# Reading an Antibody Interface on a DUF5055 Protein

The target was a DUF5055 domain-containing protein, DUF being the label for a domain of unknown function. The sequence used may be only one domain of it.

Target sequence: MAAKVINFHSPDGKNTYELTFTRESAEATERNGFQIYEFSNGINPVKNTKALFYGAFIARNKGIKRNAVDDMLDHIEDKEGLIAALMEMYANSIKALIATDEEDKTAKNATWEIV

The binder was an antibody Fv, a heavy and a light variable domain.

Starting binder: VH: QVQLPESGPRLVKPSETLSLTCSVSGESIKNRLSYWTWIRQHPGKGLEWIGNIYYNGDTFYSPSLKTRLTISIDTSKNQFYLRLNSATAADTAVYYCARVALSVKRGVALYGLMDVWGQGTTVTVSS VL: DIVMTQSPLSLPVTPGEPASISCRSSQSLVRSRGFSYLDWYLQKPGQSPQLLIYLASIRASGVPDRFSGSGSGTYFTLKISRVEAEDVGVYYCMQSVQVPWTFGQGTKVEIK

Backbone model:
Amino acid sequence: MAAKVINFHSPDGKNTYELTFTRESAEATERNGFQIYEFSNGINPVKNTKALFYGAFIARNKGIKRNAVDDMLDHIEDKEGLIAALMEMYANSIKALIATDEEDKTAKNATWEIV
Amino acid sequence: QVQLPESGPRLVKPSETLSLTCSVSGESIKNRLSYWTWIRQHPGKGLEWIGNIYYNGDTFYSPSLKTRLTISIDTSKNQFYLRLNSATAADTAVYYCARVALSVKRGVALYGLMDVWGQGTTVTVSS
Amino acid sequence: DIVMTQSPLSLPVTPGEPASISCRSSQSLVRSRGFSYLDWYLQKPGQSPQLLIYLASIRASGVPDRFSGSGSGTYFTLKISRVEAEDVGVYYCMQSVQVPWTFGQGTKVEIK
Repeated sequence: MAAKVINFHSPDGKNTYELTFTRESAEATERNGFQIYEFSNGINPVKNTKALFYGAFIARNKGIKRNAVDDMLDHIEDKEGLIAALMEMYANSIKALIATDEEDKTAKNATWEIV
Repeated sequence: QVQLPESGPRLVKPSETLSLTCSVSGESIKNRLSYWTWIRQHPGKGLEWIGNIYYNGDTFYSPSLKTRLTISIDTSKNQFYLRLNSATAADTAVYYCARVALSVKRGVALYGLMDVWGQGTTVTVSS
Repeated sequence: DIVMTQSPLSLPVTPGEPASISCRSSQSLVRSRGFSYLDWYLQKPGQSPQLLIYLASIRASGVPDRFSGSGSGTYFTLKISRVEAEDVGVYYCMQSVQVPWTFGQGTKVEIK
């Protein structure tokens, strides 16, 4: 399943970043402070918004600094729309992670033998 | 089909601990797009939220119950639990567990829906 | 705590007629601009509550279109365009904008 990609144009017009979530970057997003349980309850909204936004960069924009991404957050047309789209992408990447865990219980993935 | 049967003692003596179990079937309790809640319904007074728990053990508690309340989760048994210490007659109620499903729709940031409820179990606190 | 107040508390109805229930909150239920975190539940006799409406106006899956929700901020209305016998029970509004989550007192809808 290919995750949707958002082309994000920097406020200064110099860069275009591909924003997406993969299984690995969704896990990193959680480790970097995004707590979906808090976000759903309106708890720590600034922390969680920053963490989600930064998390969307890391899969395809290696080496990007957290503070550079955070600085862009206040200069976004339709910020609410972007955050909603990123939240949907994050949720979809978690669904794929959850489905993989369930399928591992069936031993369907790779097989191998000891002779 | 997700089901959430509640179980535990129906009679609790005053000052003792009220303990209930919610057994989740049809879904893994480790689902990162769900969290789990306890609600109670007092005779003649309607519904009261008790608290929530996420699969990692993080909780939010009702402030009025917080000092007596423990909600816990056992992902290996696919169960979560309610313990309410120092029970009084005011704790007499029907107790429900419910799933909160996390969703994103129509440009709204994330929100939760109590879309599946258990059947409820009556607990009476009486000598 | 956000206090949720329902009116009326008892609503006798004739099948086929419309019904309307109001819910007021002591504080705004808006967290994101334009969205109110207000849900409606129906508890039919002998059953657990079931979700009808969320975010003030969105019908839950499988809920008939005779149910509609409206309102924003602090005042909300649930309408049933044509009441059916299966619609009897107690209707609750609930806010989820902040913990503790709080419910209205309930409105008992019953056939005259």

Residues are numbered sequentially along each chain as shown, not by an antibody scheme. The binder met two stretches of the target. One ran from Glu30 to Ile43 and included Ile36, Tyr37, Phe39, Ser40 and Asn41. The other ran from Asp78 to Glu102 and included Glu80, Ile83, Met87, Ala91 and Ile94. Most of this surface was helical, and it mixed greasy, aromatic and acidic side chains.

The structures and binding effects described here are plausible, but all of them were computed and none was measured. Each variant was compared with the incumbent, the best design so far, and replaced it only if its predicted binding was better.

## The first heavy-chain loop and its neighbors

Heavy p.Arg32Pro and heavy p.Leu33Ile together rendered the binder much less potent at binding the target, by prediction. In the incumbent, heavy Arg32 formed a salt bridge with target Glu30, while heavy Leu33 packed against target Ala91, Ile94 and Lys95. The variant's contacts could not be modelled reliably. Proline carries no charge to pair with Glu30, which may explain part of the loss, though the leucine change was not separated from it.

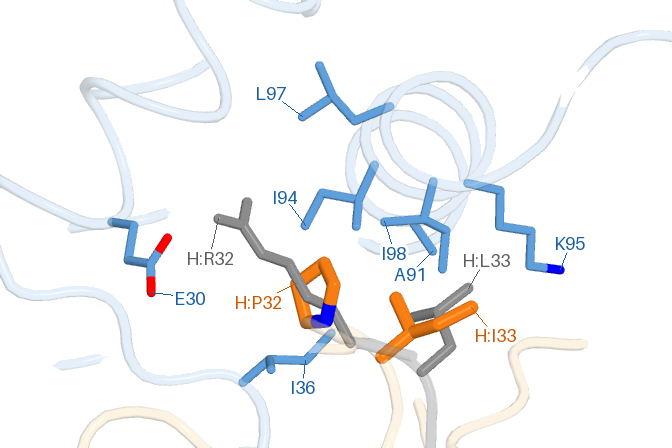
Heavy p.Arg32Pro and p.Leu33Ile near target Glu30, Ala91, Ile94 and Lys95, with the old side chains gray, the new ones orange and the target's residues blue. These views use one predicted model apiece and draw its polar contacts as dashes; the text goes by what most predictions agree on, which may be fewer bonds.

Bearing the heavy p.Tyr35Val and heavy p.Val104Ile substitutions, the binder was predicted to bind the target far less strongly. Tyr35 had packed on target Tyr37 and hydrogen-bonded to target Asn41; Val35 kept only the packing. Ile104 touched the same target residues as Val104 had, Met87 and Glu88. The likelier cause was therefore the loss of tyrosine's large aromatic ring and its polar group.

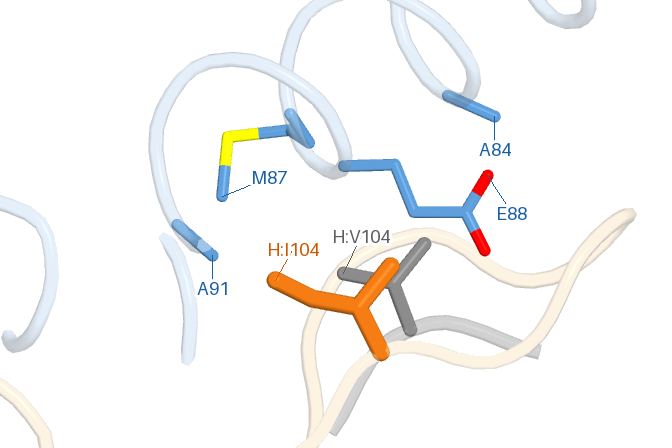
Heavy p.Val104Ile beside target Ala84, Met87, Glu88 and Ala91.

Note on heavy p.Tyr54Gly with heavy p.Leu102Met: predicted binding went down sharply. Tyr54 had covered target Ile36 and Tyr37, and Leu102 had also rested on Ile36. The new contacts could not be placed with confidence. Glycine has no side chain with which to cover either target residue, a plausible reason for the drop, whereas methionine at least stayed nonpolar.

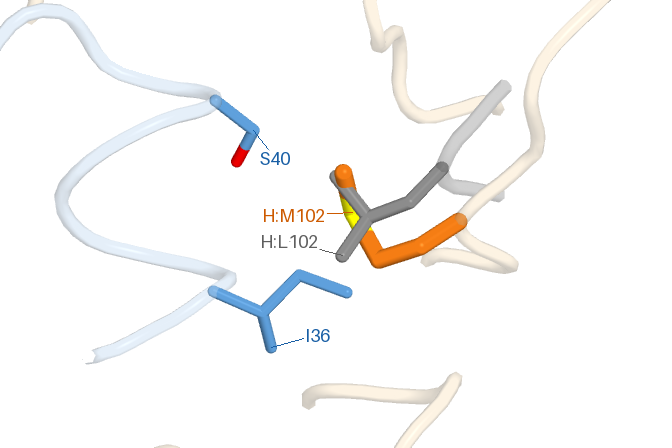
Heavy p.Leu102Met near target Ile36 and Ser40.

Heavy p.Ser28Ala, p.Asn52Leu, p.Asp58Glu and p.Leu102Pro rendered the binder, as modelled, much less potent at binding the target. Asn52 had packed on target Tyr37 and hydrogen-bonded to it through its own backbone. Asp58 also packed on Tyr37, Leu102 lay on Ile36, and Ser28 had no lasting contact. The variant's interface was not predicted reliably, and with four changes made at once the contacts do not show which one mattered.

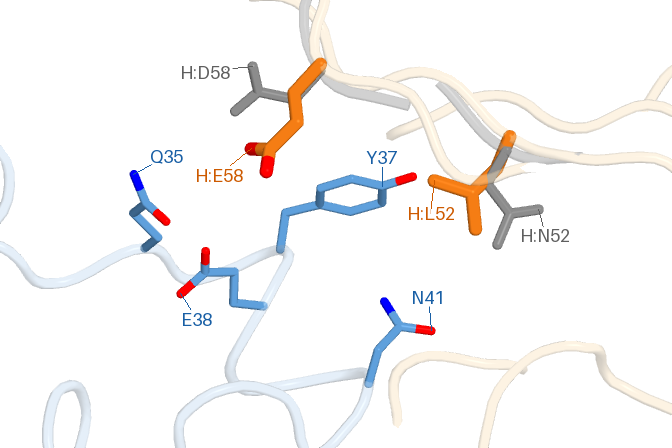
Heavy p.Asn52Leu and p.Asp58Glu near target Gln35, Tyr37, Glu38 and Asn41, with the variant laid onto the earlier design's pose.

Bearing heavy p.Leu33Tyr, p.Tyr35His, p.Tyr55Leu and p.Val104Ala, the binder was predicted to bind the target far less strongly. The incumbent's Leu33, Tyr35 and Val104 all made steady contacts, while Tyr55 only grazed target Glu30. No trustworthy contacts were available for the replacements. Histidine and alanine are smaller than the residues they replaced, so lost coverage of Tyr37 and Met87 may have contributed.

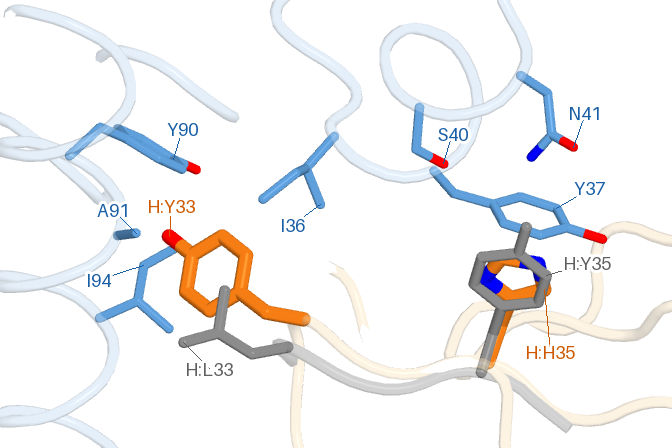
Heavy p.Leu33Tyr and p.Tyr35His near target Tyr37, Asn41, Ala91 and Ile94, with the variant laid onto the earlier design's pose.

## The second heavy-chain loop, around Tyr37

Note on heavy p.Tyr35Asn, p.Phe60Trp, p.Leu102Asn and p.Leu110Asp: predicted binding went down sharply. Phe60 had packed on target Tyr37, Asn41 and Ile43, with a backbone hydrogen bond to Tyr37. Leu110 had sat among target Ile36, Phe39, Ser40 and Met87. The new side chains could not be placed reliably. A charged aspartate in that largely greasy setting is one probable problem among the four changes.

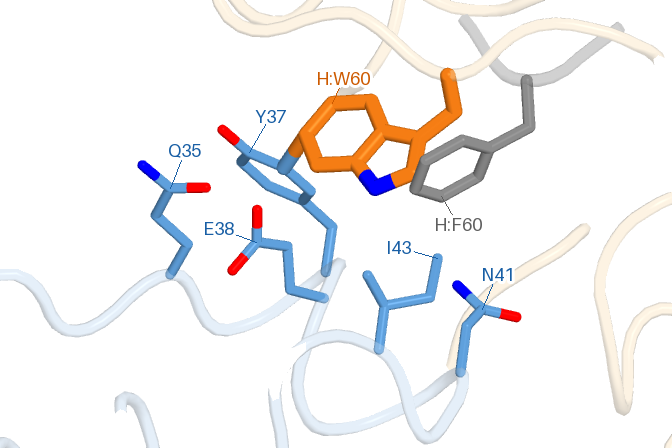
Heavy p.Phe60Trp near target Gln35, Tyr37, Glu38, Asn41 and Ile43.

Heavy p.Asn56Asp, p.Phe60Ser and p.Leu110Ser, with light p.Trp101Tyr, rendered the binder much less potent at binding the target, according to the model. Asn56 had made no steady contact, and light Trp101 had only brushed target Asn41. Phe60 and Leu110 had done far more. The variant's contacts were uncertain, but serine at 60 lacks the aromatic ring that had faced Tyr37, which may account for some of the loss.

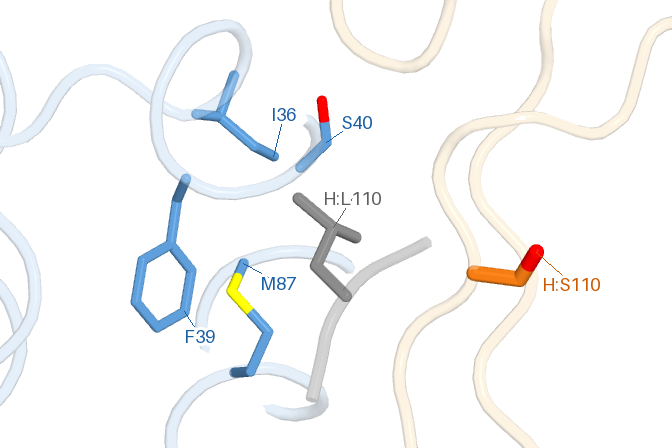
Heavy p.Leu110Ser near target Ile36, Phe39, Ser40 and Met87, with the variant laid onto the earlier design's pose.

Bearing the heavy p.Arg32Ala and heavy p.Tyr55Glu substitutions, the binder was predicted to bind the target far less strongly. Arg32 had supplied the salt bridge to target Glu30, and Tyr55 had lightly touched the same residue. No dependable contacts were predicted afterwards. The pair removed a positive charge and added a negative one close to an acidic residue, so charge repulsion is a reasonable inference.

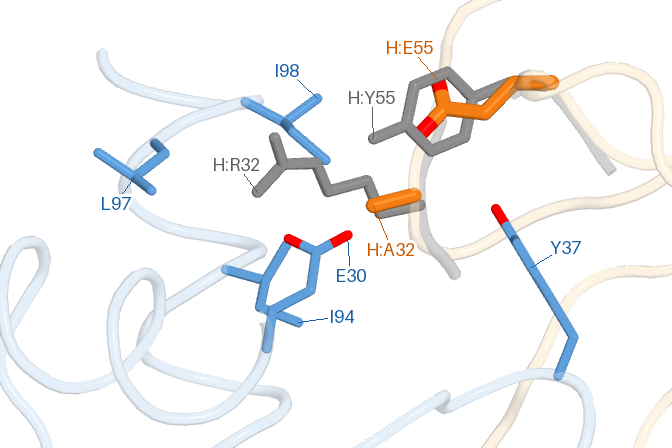
Heavy p.Arg32Ala and p.Tyr55Glu near target Glu30, Tyr37, Ile94 and Ile98.

Note on heavy p.Arg32Lys, p.Ile53Tyr, p.Tyr54Pro and p.Tyr55Asp: predicted binding went down plainly. Lys32 kept the salt bridge to target Glu30 and also packed on Glu30 and Ile98. Pro54 still met Tyr37 but no longer Ile36, Asp58 lost its packing on Tyr37, and Tyr53 and Asp55 found no steady partner. The smaller proline's poorer coverage may have outweighed what the lysine kept.

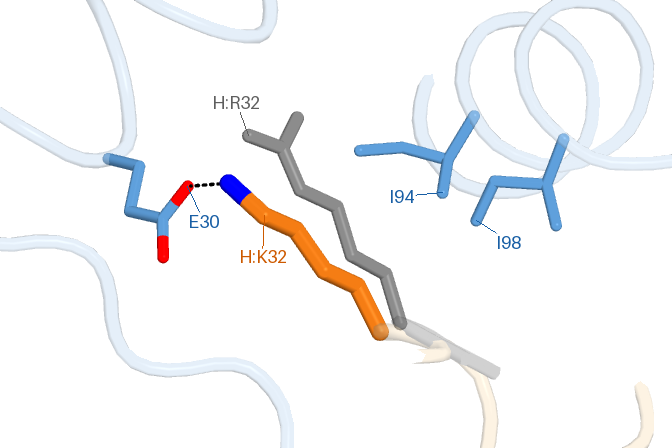
Heavy p.Arg32Lys near target Glu30, Ile94 and Ile98, with the old binder laid onto the new pose.

## Where the light chain joins in

Heavy p.Asp58Asn and light p.Ser32Phe together rendered the binder more potent at binding the target, by prediction, and this variant became the incumbent. Asn58 packed on target Tyr37 just as Asp58 had. Light Ser32 had made no lasting contact, but Phe32 packed on target Glu80, Ile83 and Ala84. The new greasy, aromatic surface beside Ile83 and Ala84 probably helped, though the two substitutions were not tested apart.

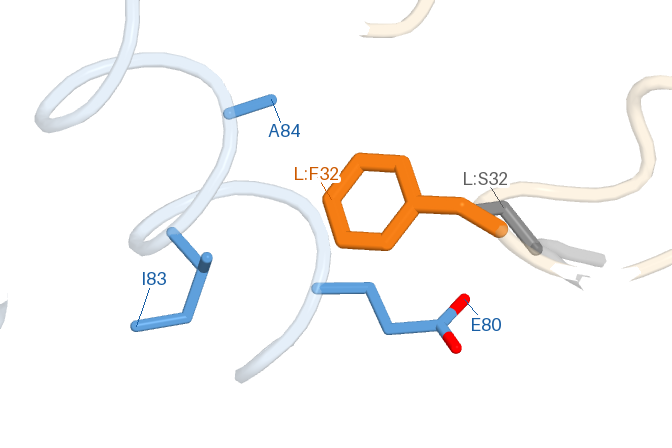
Light p.Ser32Phe near target Glu80, Ile83 and Ala84, with the old binder laid onto the new pose.

Bearing the heavy p.Arg32Lys and heavy p.Phe60His substitutions, the binder was predicted to bind the target with essentially unchanged strength, so the incumbent stayed. Lys32 reproduced arginine's salt bridge to Glu30 and its packing on Ile94. His60 kept Ile43 and gained a backbone hydrogen bond to Tyr37, but lost its packing on Tyr37, Glu38 and Asn41. Heavy Asn52 and light Arg31 each lost a contact too. Gains and losses may simply have offset one another.

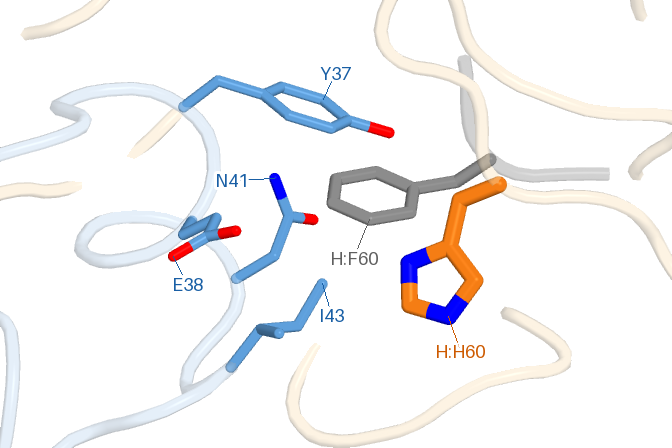
Heavy p.Phe60His near target Tyr37, Glu38, Asn41 and Ile43.

Note on heavy p.Arg32Lys, p.Leu102Ile and p.Arg106Ala with light p.Trp101Tyr: predicted binding went up, and the variant became the new incumbent. Lys32 again matched arginine's contacts. Ile102 packed on target Ser40 as well as Ile36, and light Tyr101 hydrogen-bonded to target Asn41, which Trp101 had merely grazed. These came despite the loss of Arg106's contacts with target Met1. Tyrosine's polar hydroxyl may suit Asn41, but the credit belongs to the set.

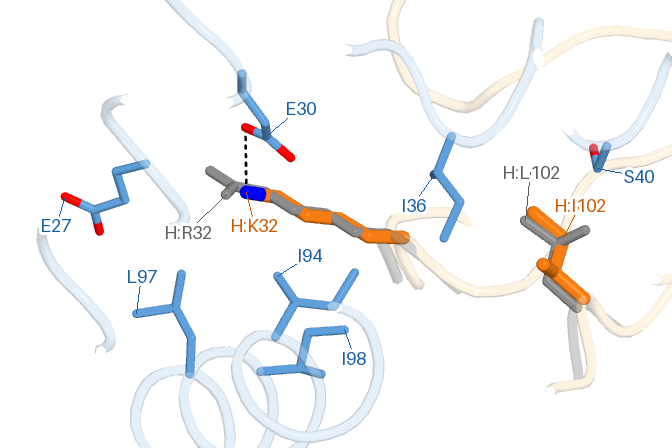
Heavy p.Arg32Lys and p.Leu102Ile near target Glu30, Ile36, Ser40 and Ile94.

## The center of the interface

Heavy p.Thr59Leu and heavy p.Phe60Tyr rendered the binder less potent at binding the target, as computed. Residue 59 grazed target Tyr37 before and after. Tyr60 kept its packing on Tyr37 and Ile43 but lost Glu38 and Asn41. Nearby, heavy Asn52 lost its hydrogen bonds to Tyr37 and Asn41, while light Arg31 gained contacts with Asn41. Tyrosine's added polar group may fit less well here than plain phenylalanine.

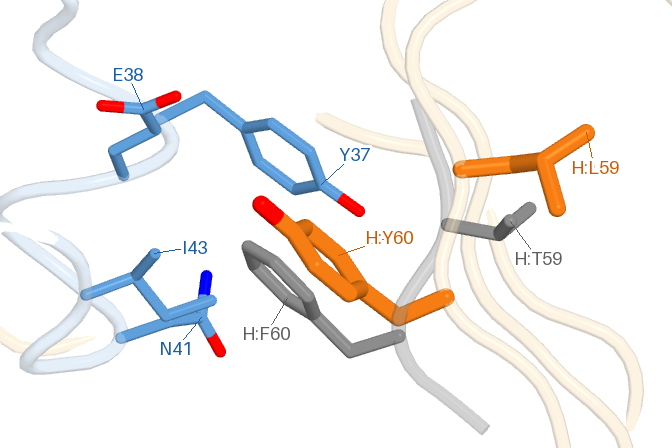
Heavy p.Thr59Leu and p.Phe60Tyr near target Tyr37, Glu38, Asn41 and Ile43.

Bearing the heavy p.Leu110Ser and light p.Ser96Asn substitutions, the binder was predicted to bind the target more strongly, and it took over as the incumbent. Ser110 gave up Ile36, Phe39 and Met87 and kept only Ser40, yet heavy Ala109 now packed on Phe39 and heavy Leu33 on Ala91. Light residue 96 had no steady contact either way. A small, polar serine may suit Ser40 while leaving the greasy contacts to its neighbors.

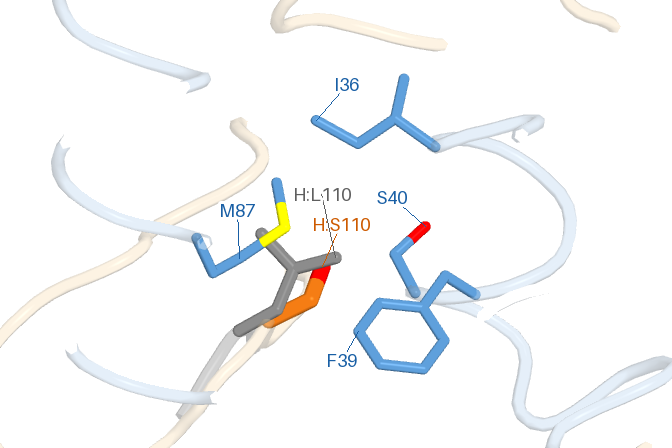
Heavy p.Leu110Ser near target Ile36, Phe39, Ser40 and Met87.

Note on heavy p.Phe60Glu with light p.Phe32Met: predicted binding went down sharply. Glu60 kept Ile43 and formed a backbone hydrogen bond to Tyr37, but its packing on Tyr37, Glu38 and Asn41 disappeared. Light Met32 lost Ala84, and heavy Asn52 lost its hydrogen bonds to Tyr37 and Asn41. New hydrogen bonds from heavy Tyr35 and Tyr55 did not compensate. A negative charge near target Glu38 was probably unwelcome.

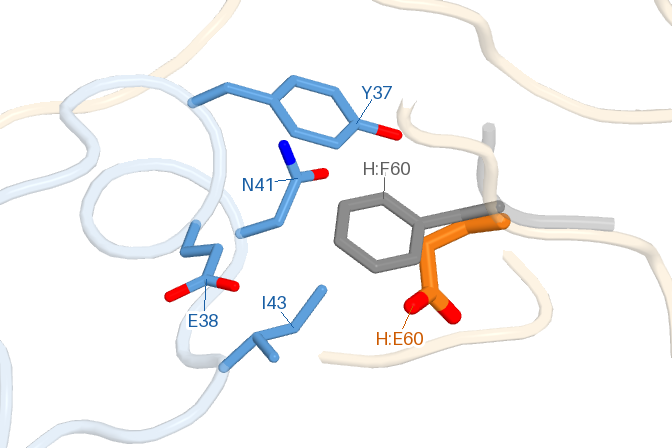
Heavy p.Phe60Glu near target Tyr37, Glu38, Asn41 and Ile43.

Heavy p.Tyr35Gln and light p.Phe32Leu rendered the binder much less potent at binding the target, in the model's estimate. Gln35 still packed on Tyr37 and hydrogen-bonded to Ser40 and Asn41. Light Leu32, however, left Glu80, Ile83 and Ala84 for Phe39, and heavy Asn52 lost its contacts with Tyr37. Both substitutions removed an aromatic ring, which the extra hydrogen bonds apparently could not replace.

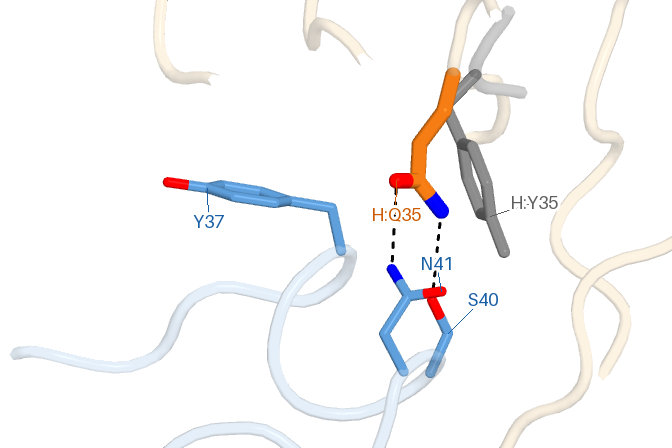
Heavy p.Tyr35Gln near target Tyr37, Ser40 and Asn41.

Bearing the heavy p.Thr59Ile and heavy p.Ala109Ile substitutions, the binder was predicted to bind the target far less strongly. Residue 59 again made only marginal contact. Ile109 kept Met87 and reached Ala84 but lost Phe39, while Ser110 lost Ser40 and Val104 lost Ala91. Isoleucine is bulkier than alanine and may have disturbed these neighbors.

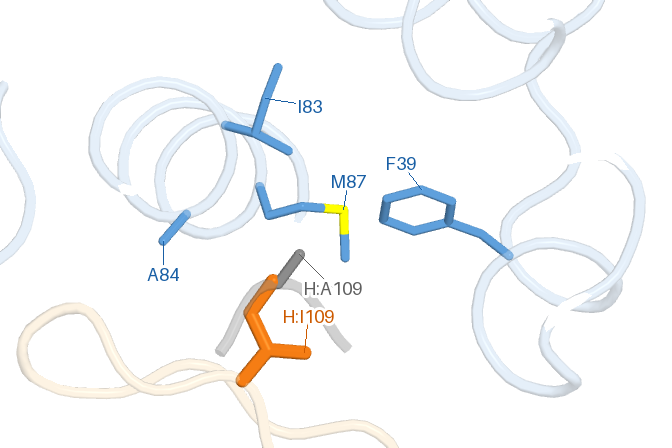
Heavy p.Ala109Ile near target Phe39, Ile83, Ala84 and Met87.

The overall best design was thus the variant that introduced heavy p.Leu110Ser and light p.Ser96Asn. Relative to the start it also carried heavy p.Arg32Lys, p.Asp58Asn, p.Leu102Ile and p.Arg106Ala, and light p.Ser32Phe and p.Trp101Tyr. It was predicted to bind far more strongly than the starting design, through a confidently modelled interface.

Final binder: VH: QVQLPESGPRLVKPSETLSLTCSVSGESIKNKLSYWTWIRQHPGKGLEWIGNIYYNGNTFYSPSLKTRLTISIDTSKNQFYLRLNSATAADTAVYYCARVAISVKAGVASYGLMDVWGQGTTVTVSS VL: DIVMTQSPLSLPVTPGEPASISCRSSQSLVRFRGFSYLDWYLQKPGQSPQLLIYLASIRASGVPDRFSGSGSGTYFTLKISRVEAEDVGVYYCMQNVQVPYTFGQGTKVEIK

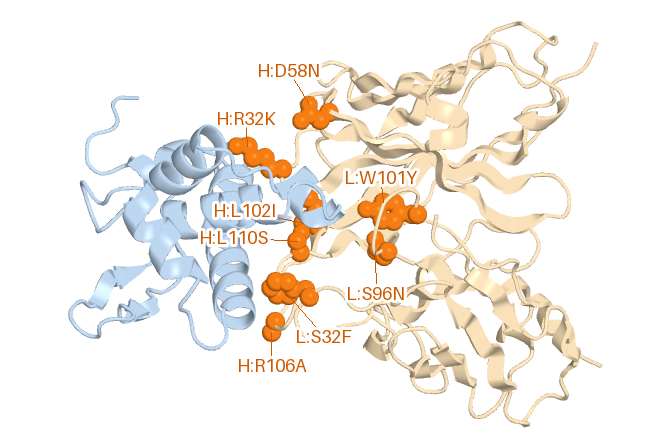
The whole final complex, with the target pale blue, the binder pale orange and the side chains that differ from the start shown as orange spheres.

## What this target wants from a binder

Every variant combined at least two substitutions, so these lessons are what the predictions favored, not proven rules for single positions.

Target Glu30 called for a positive charge at heavy 32. Lysine preserved arginine's salt bridge, whereas variants with proline or alanine there fared much worse. Acidic residues at neighboring heavy 55 also appeared only in losing variants.

Target Tyr37 was the hub of the heavy chain's contacts. The predictions favored tyrosine at heavy 35 and 54, asparagine at 52 and 58, and phenylalanine at 60. All four smaller replacements at 35 came in much weaker variants, even when glutamine supplied hydrogen bonds. At 60, histidine came with no net change, tyrosine with a plain loss, and tryptophan, serine and glutamate with large ones.

Toward Ile36, Ser40 and Met87, the best design used isoleucine at heavy 102, valine at 104, alanine at 109 and serine at 110. Bulk at 109 looked risky. Serine at 110 appeared in both a losing and a winning variant, so its value probably depended on its surroundings.

On the light chain, phenylalanine at 32 covered Glu80, Ile83 and Ala84, and both variants that replaced it lost heavily, though each also changed the heavy chain. Tyrosine at 101 offered a hydrogen bond to Asn41. Arg33 formed a salt bridge with Asp78 in the final model; it was never varied, and keeping it seems prudent.

In short, the predictions favored a positive charge facing Glu30, aromatic side chains around Tyr37 and a greasy light-chain contact at Ile83 and Ala84. They argued against acidic groups near Glu30 and Glu38, and against trading the central aromatic rings for small or polar side chains.